# An antibody Fv on the strands and loops of a PC4-domain protein

The surface covered by this antibody Fv was a patch of strands and loops in which aromatic side chains lay among arginines and a lysine. It belonged to a transcriptional coactivator p15 (PC4) C-terminal domain-containing protein from the DPANN group. All structures and binding changes described here were computed predictions, and none was confirmed by measurement.

Target sequence: MVIFVEKEVGRIPKNENTEIVVKVDDYGGTPGVTIREFVTSDRYTGFTKQGTRITKDQWDAFKKLIEEVKFD

Starting design: VH: QVQLQQSGPRLVRPSQTLSLTCAISGDSITTENYSWNWIRQSPSRGLEWLGYTLGEDDENNDYAVSVKSRITVNPDTSRNQFTLQLNSVTPEDTALYYCARIKFGGPAQYWGQGTLVTVSS VL: QSALTQPASVSGSPGQSITISCTGTSSDDDDFLLVSWYQQHPDKAPKVLLYYVNRRPSGVSSRFSGSKSGNTASLTISGLQAEDQADYHCSSADFNGTYVFGGGTKLTVL

A model of the two together, with the target as the first chain:
Amino acid sequence: MVIFVEKEVGRIPKNENTEIVVKVDDYGGTPGVTIREFVTSDRYTGFTKQGTRITKDQWDAFKKLIEEVKFD
Amino acid sequence: QVQLQQSGPRLVRPSQTLSLTCAISGDSITTENYSWNWIRQSPSRGLEWLGYTLGEDDENNDYAVSVKSRITVNPDTSRNQFTLQLNSVTPEDTALYYCARIKFGGPAQYWGQGTLVTVSS
Amino acid sequence: QSALTQPASVSGSPGQSITISCTGTSSDDDDFLLVSWYQQHPDKAPKVLLYYVNRRPSGVSSRFSGSKSGNTASLTISGLQAEDQADYHCSSADFNGTYVFGGGTKLTVL
Repeated sequence: MVIFVEKEVGRIPKNENTEIVVKVDDYGGTPGVTIREFVTSDRYTGFTKQGTRITKDQWDAFKKLIEEVKFD
Repeated sequence: QVQLQQSGPRLVRPSQTLSLTCAISGDSITTENYSWNWIRQSPSRGLEWLGYTLGEDDENNDYAVSVKSRITVNPDTSRNQFTLQLNSVTPEDTALYYCARIKFGGPAQYWGQGTLVTVSS
Repeated sequence: QSALTQPASVSGSPGQSITISCTGTSSDDDDFLLVSWYQQHPDKAPKVLLYYVNRRPSGVSSRFSGSKSGNTASLTISGLQAEDQADYHCSSADFNGTYVFGGGTKLTVL
């Protein structure tokens, strides 16, 4: 038996109506991390085309790349 | 409440351009992050997504590969509507055409009433 | 012909449960991620039953449920009723906006 619980990890404000959401989800057996913009406005509430999804199998590789990011 | 009302001719001759209009009420075509889509249905191919516009201009439109060379979807913000133009039609383009609003990632929750277009001589 | 494979027909008796499958052509991944299901009665536009694999819009009976395992999604209708006799369509989308439909399944209630 496999029980997957979707978990929002957190949000980063981007602008007045838009946040960058990080959440763990599986959409029926494909576990991964969604990193995507979420809009909340009078006419639209939901995710947008801006973002990506990193699968569980890709996650360790993704983290290693992120650890190499430097800002000078 | 959002409603989509279709209009256009029901008979088109081969080699001509099929042109349909979808008028939107209860929301604006410029509402961000919705797509405004055309979908058709035929006995031989079932439901077939054709393409969309995002409502501001046609630079961010996308189209199904099968019709990409012949299709244009045009927003008209002043009339709050969008159109389908499908060039060089053949009898294989005979279908029931729907317009639909899709929230990003699906689903297609709002559909027009459908327009049966016959392509024949 | 269709990018998604559905059985052409399924039948069941009132009160039973039935399942309709929808299989993508890719063995991976993001191409078969965001699955929706539609019910279509004769002479009517399709109506959303499920989206994001298993989420049910307001007003849709809890008798309709969805799941996905690997490259196959399933719609399950429990407590089958006469009015469930209709065509059922699956679709798949990714977060890049591309949509594909299955070939449709005719459900007959006997």

Residues were numbered sequentially along each chain, not by an antibody scheme. At the start, the heavy chain covered target R43, Y44, T45, T48 and K49, while the light chain gathered around target Y27 and reached E6, G28, R36 and R53. Each candidate was made from the baseline, the best design up to that point, and compared with it.

## CDR-H1 and CDR-H2 along the target's V39–Q50 stretch

The first candidate carried heavy-chain W36R, replacing a CDR-H1 tryptophan that had no stable contact with the target. In summary, W36R was a large predicted improvement, and it entered the baseline. The arginine hydrogen-bonded to the backbone of target R43, and the pose shifted. Heavy-chain N33, Y52 and L54 settled against target G46, K49 and T48, respectively, while light-chain L33 left target Y27 and light-chain F95 left target R36. The benefit probably came from this reseating as well as from the new bond.

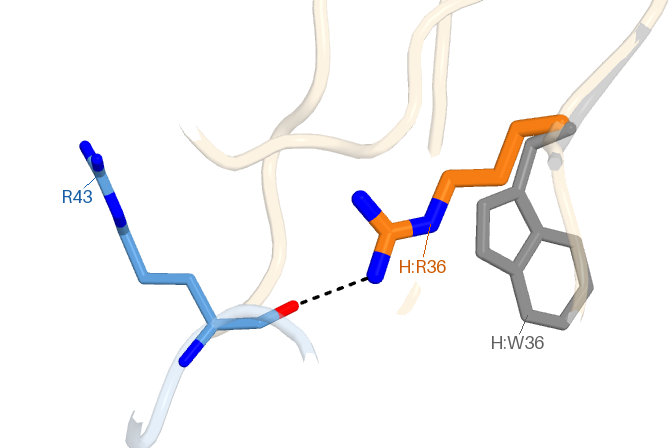
Heavy-chain W36R near target R43, with the old binder laid onto the new pose, the old side chain gray, the new one orange and the target blue. Throughout, dashed lines are the polar contacts of just the one model drawn; the discussion ignores those that don't recur across predictions.

Heavy-chain N60D altered a CDR-H2 asparagine that rested on target T48 and hydrogen-bonded to Q50 and the K49 backbone. In essence, N60D pushed predicted binding downward. The aspartate only grazed target K49 and Q50, and CDR-H1 lost contacts with target Y44, T45 and G46. An amide can donate hydrogen bonds where a carboxylate cannot, which may explain why a similar shape was not enough.

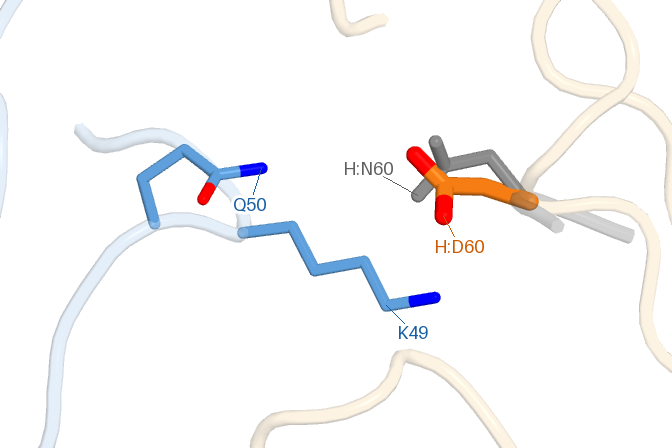
Heavy-chain N60D near target K49 and Q50, with the old binder laid onto the new pose.

In the same loop, heavy-chain E56P replaced a glutamate that lay against target V39, hydrogen-bonded to S41 and formed a salt bridge with R43. Engineered into the baseline, the mutation loosened modelled binding. Proline merely leaned on target R43, and the hydrogen bond from heavy-chain R36 was among the contacts lost elsewhere. Removal of the carboxylate was a likely cause, perhaps compounded by proline's rigid backbone.

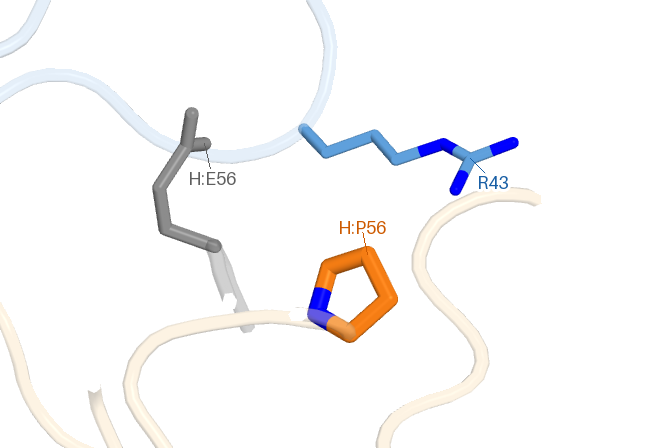
Heavy-chain E56P near target R43, with the old binder laid onto the new pose.

Heavy-chain E32Q neutralized a CDR-H1 glutamate that packed against target T45. Predicted binding by this candidate resembled that of the baseline, and it was not retained. Glutamine scarcely reached T45, suggesting that neither close packing nor negative charge was essential here.

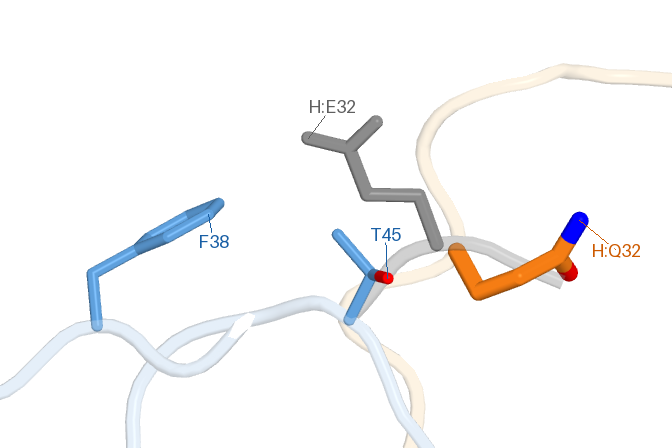
Heavy-chain E32Q with target F38 and T45.

Heavy-chain E32R reversed the charge of that same glutamate beside target T45. Computed binding after E32R was far weaker. The complex could not be modelled reliably, so no contacts were available to explain the result. Since glutamine was tolerated, arginine's bulk or its positive charge near a basic surface may have been responsible.

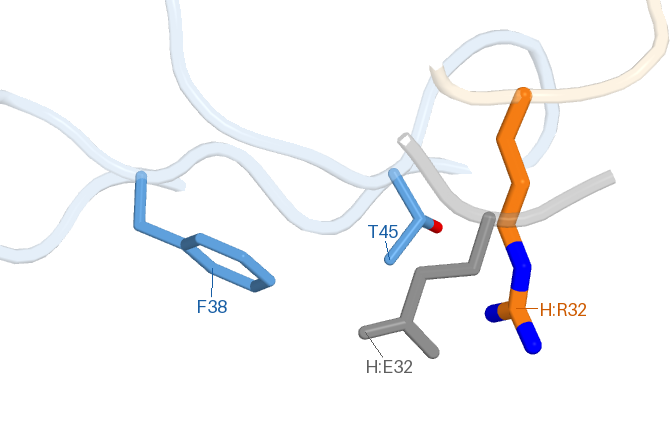
Heavy-chain E32R with target F38 and T45.

## The surroundings of target Y27 and R43

Light-chain L33F changed a CDR-L1 leucine that, in the baseline, sat against target T30. Once L33F was in place, the Fv was predicted to bind more tightly, and the mutation joined heavy-chain W36R in the baseline. The phenylalanine packed against target Y27, while light-chain F95 moved from that tyrosine to target T34 and R36. Heavy-chain F104 also reached target R36, although some other heavy-chain contacts lapsed. Pairing aromatic rings at Y27 plausibly freed light-chain F95 to cover the nearby strands.

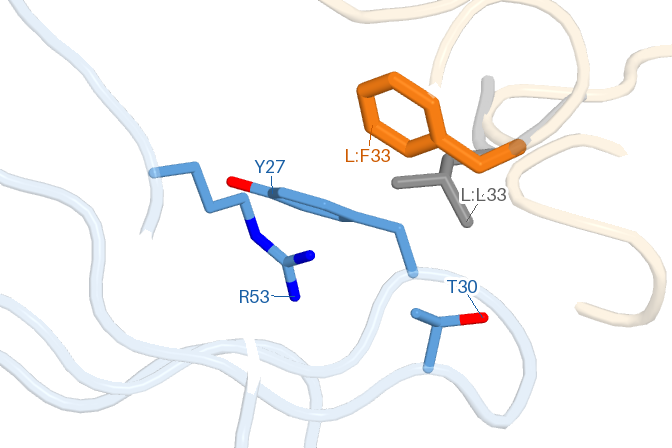
Light-chain L33F with target Y27, T30 and R53.

Heavy-chain G55E added an acidic side chain to a CDR-H2 glycine that only brushed target R43. The predicted result for G55E was a large setback. Despite its complementary charge, glutamate engaged R43 no better, and both heavy-chain F104 and light-chain F95 lost strand contacts. Local contacts did not explain the loss, though the loop may have needed glycine's conformational freedom.

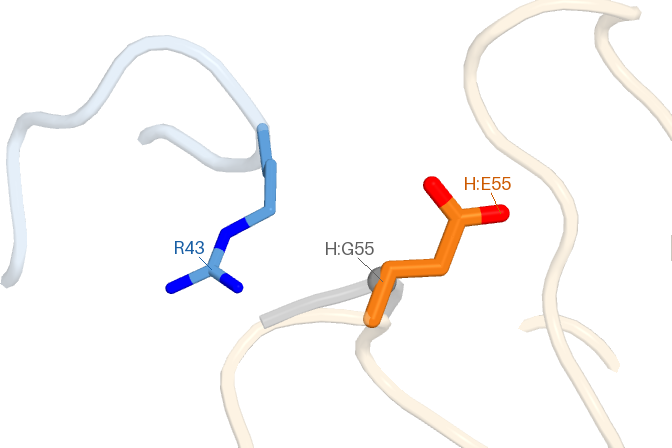
Heavy-chain G55E beside target R43.

Light-chain Y52D replaced the CDR-L2 tyrosine that lay across target V5 and Y27. Put simply, Y52D drove expected binding sharply downward. Aspartate kept only a glancing contact with Y27, and heavy-chain R36 and N60 lost their hydrogen bonds to the target. A short, charged side chain was probably a poor substitute for a broad ring on this largely nonpolar patch.

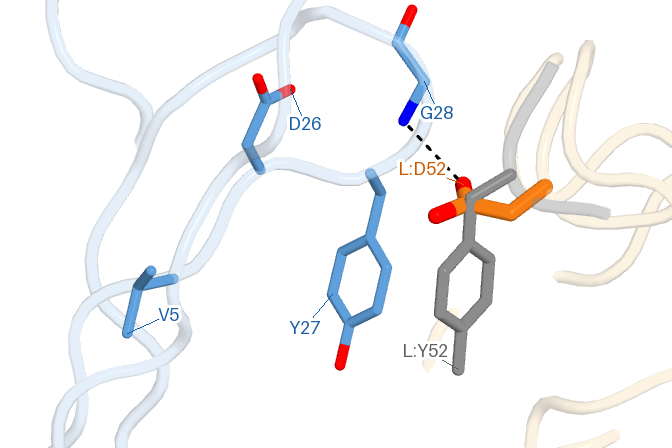
Light-chain Y52D with target V5, D26, Y27 and G28.

Heavy-chain E56R exchanged the glutamate that now packed against target V39 and Y44 and hydrogen-bonded to S41. Built into the baseline, this mutation loosened predicted binding. Arginine preserved the packing but not the bond to S41, and hydrogen bonds from heavy-chain R36 and N60 also disappeared. Together with E56P, this suggested that the site favored a hydrogen-bond acceptor with a negative charge near target R43.

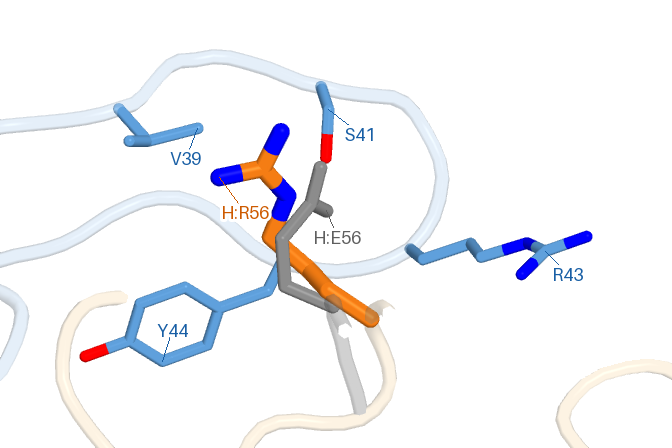
Heavy-chain E56R with target V39, S41, R43 and Y44.

Heavy-chain R36Q substituted the arginine that bonded to the backbone of target R43. Modelled binding by this candidate trailed that of the baseline, so arginine stayed. Glutamine made no lasting target contact, and new packing of heavy-chain Y52 and D62 against target K49 did not compensate. Arginine apparently offered a donor with a reach that neither glutamine nor the original tryptophan matched.

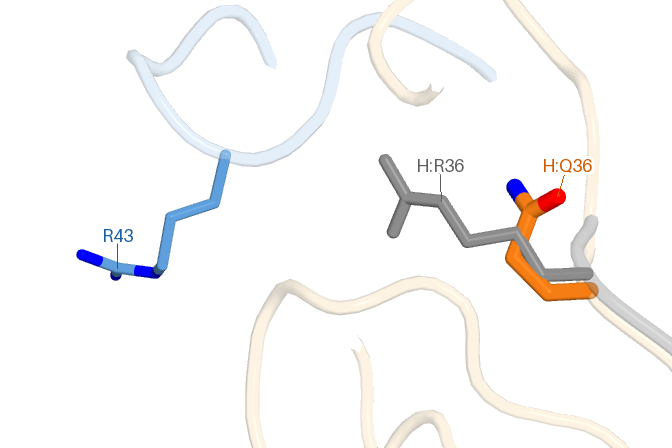
Heavy-chain R36Q near target R43.

## CDR-H3 against target R36 and F47

Heavy-chain F104Y added a hydroxyl to the CDR-H3 ring nestled among target R36, F47, T48 and K49. Predicted binding after F104Y was much weaker. The tyrosine hydrogen-bonded to target R36 and the T48 backbone, but light-chain F95 came away from target T34, G51 and T52. The new bonds may have formed at the expense of more valuable packing nearby.

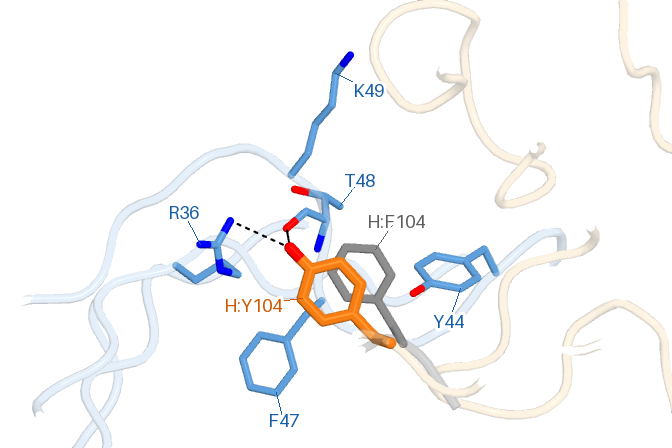
Heavy-chain F104Y with target R36, Y44, F47, T48 and K49.

Heavy-chain G105M changed the adjacent glycine, which had no persistent contact with the target. Once G105M was introduced, the Fv was expected to bind more tightly, and this candidate became the baseline. Methionine lightly touched target Y27 and R36, and heavy-chain Y52 regained its contact with target K49. These modest contacts did not fully explain the gain, but the flexible side chain may have filled spare space at the interface.

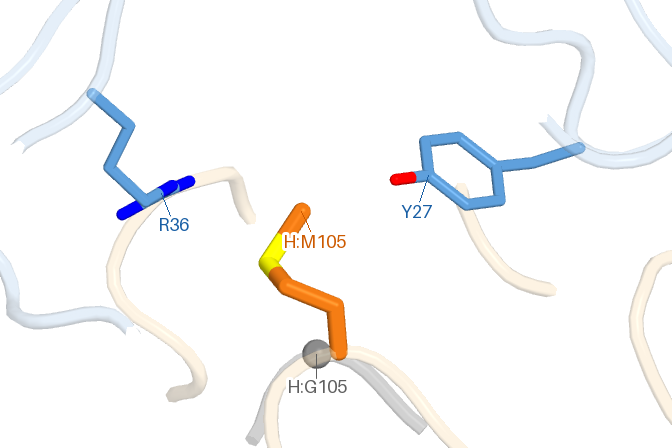
Heavy-chain G105M with target Y27 and R36.

Heavy-chain F104Y was then tried beside the new methionine, where the phenylalanine still touched target R36, F47, T48 and K49. This time F104Y amounted to a neutral change in predicted binding, and it was not kept. Tyrosine packed against target K23, R36 and F47 and hydrogen-bonded to that arginine, while light-chain F95 held its contacts. Only G105M distinguished the two backgrounds, so the methionine seemed to have made its neighbor more tolerant.

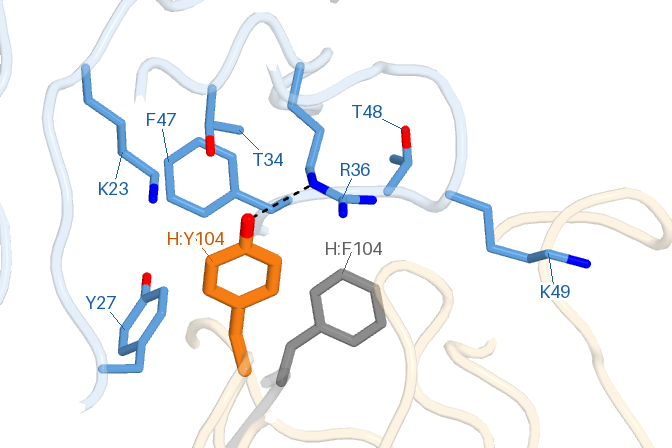
Heavy-chain F104Y with target K23, Y27, T34, R36, F47, T48 and K49.

Heavy-chain F104Q put an amide in place of the same ring, which spanned target R36 and F47 to K49. In effect, F104Q moved computed binding neither up nor down. Glutamine hydrogen-bonded to target Y44 and the F47 backbone, while heavy-chain Y52 and N60 lost contacts with target K49 and Q50, respectively. The new polar bonds presumably offset what was given up.

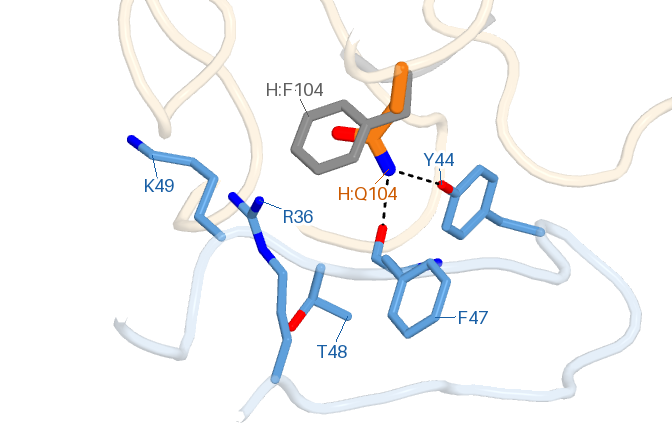
Heavy-chain F104Q with target R36, Y44, F47, T48 and K49.

Heavy-chain F104W enlarged the ring that lay on target R36, F47, T48 and K49. Engineered into the baseline, it roughly preserved predicted binding, and phenylalanine was retained. Tryptophan touched the same residues, so its extra surface apparently found nothing further to engage.

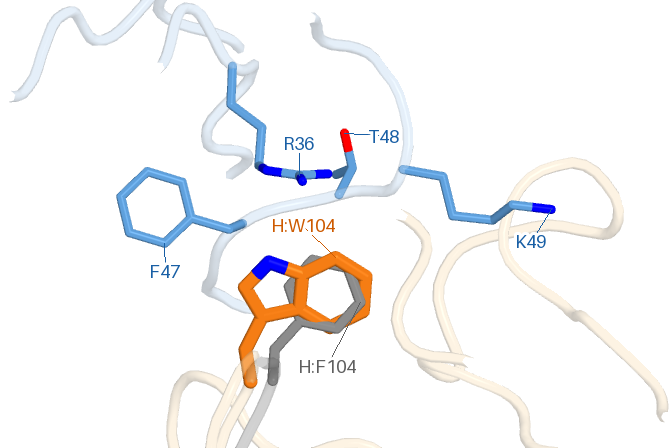
Heavy-chain F104W with target R36, F47, T48 and K49.

## CDR-L3 on the strands and CDR-H1 beside target Y44

Light-chain F95D replaced a CDR-L3 phenylalanine that covered target T34, R36, G51, T52 and R53 and bonded to target R36 through its own backbone. Expected binding by this candidate was close to that of the baseline, which stood. Aspartate kept the backbone bond and added a salt bridge to target R36. The ring's packing vanished, however, and heavy-chain F104 and light-chain N96 lost contacts around target K49. Charge pairing seemed to repay these losses about evenly.

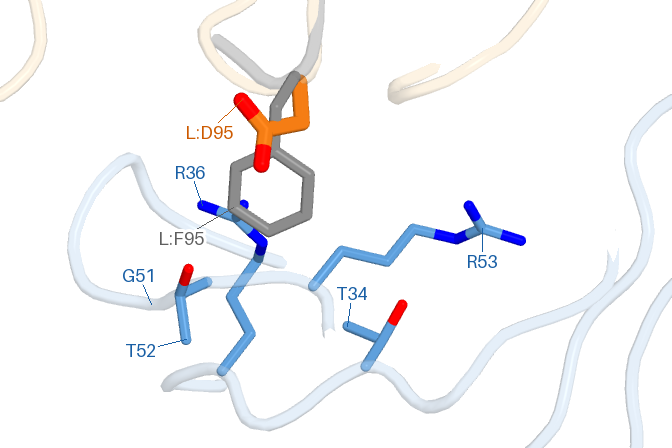
Light-chain F95D with target T34, R36, G51, T52 and R53.

Heavy-chain Y34I changed a CDR-H1 tyrosine that by now only skimmed target Y44. Modelled binding after Y34I was about the same, and the mutation was not carried forward. Isoleucine touched Y44 just as faintly, and heavy-chain N33 and Y52 lost packing against target G46 and K49. The ring probably contributed little in this pose.

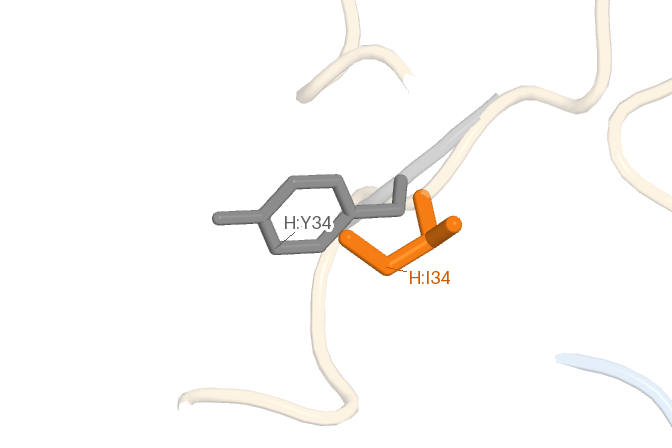
Heavy-chain Y34I, with no target residue close enough to be drawn.

## The whole interface

The best design combined heavy-chain W36R/G105M with light-chain L33F. It was predicted to bind far better than the starting Fv, and its interface was modelled with confidence.

Final design: VH: QVQLQQSGPRLVRPSQTLSLTCAISGDSITTENYSRNWIRQSPSRGLEWLGYTLGEDDENNDYAVSVKSRITVNPDTSRNQFTLQLNSVTPEDTALYYCARIKFMGPAQYWGQGTLVTVSS VL: QSALTQPASVSGSPGQSITISCTGTSSDDDDFFLVSWYQQHPDKAPKVLLYYVNRRPSGVSSRFSGSKSGNTASLTISGLQAEDQADYHCSSADFNGTYVFGGGTKLTVL

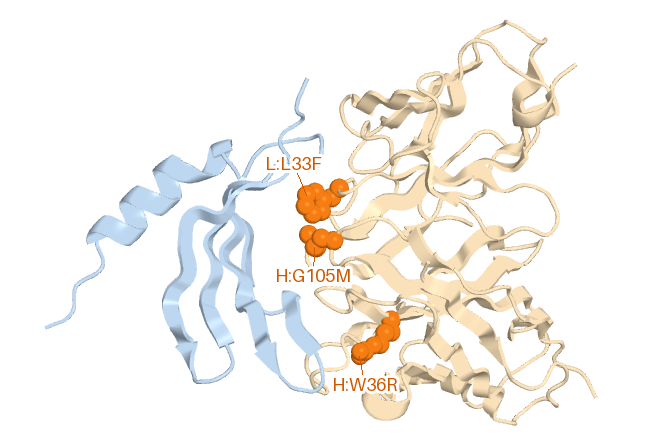
The final complex, with the target pale blue, the binder pale orange and the side chains that differ from the start as orange spheres.

Along the target's V39–Q50 stretch, the predictions favored specific polar partners: an acid at heavy-chain 56 for target S41 and R43, and an amide at heavy-chain 60 for target K49 and Q50. They also favored arginine at heavy-chain 36, although its bond to target R43 was not among the final model's main contacts, and its value may have lain partly in setting the pose. Around target Y27 they favored aromatic rings at light-chain 33 and 52, with methionine close by at heavy-chain 105.

With that methionine present, the positions facing target R36 allowed alternatives. Heavy-chain 104 accepted phenylalanine, tyrosine, tryptophan or glutamine, and light-chain 95 accepted phenylalanine or aspartate. The predictions argued against arginine at heavy-chain 32 or 56, proline at heavy-chain 56, and tyrosine at heavy-chain 104 while its neighbor remained glycine. They also disfavored acids in place of heavy-chain G55, heavy-chain N60 or light-chain Y52. Although this surface displayed several basic residues, no added negative charge improved predicted binding.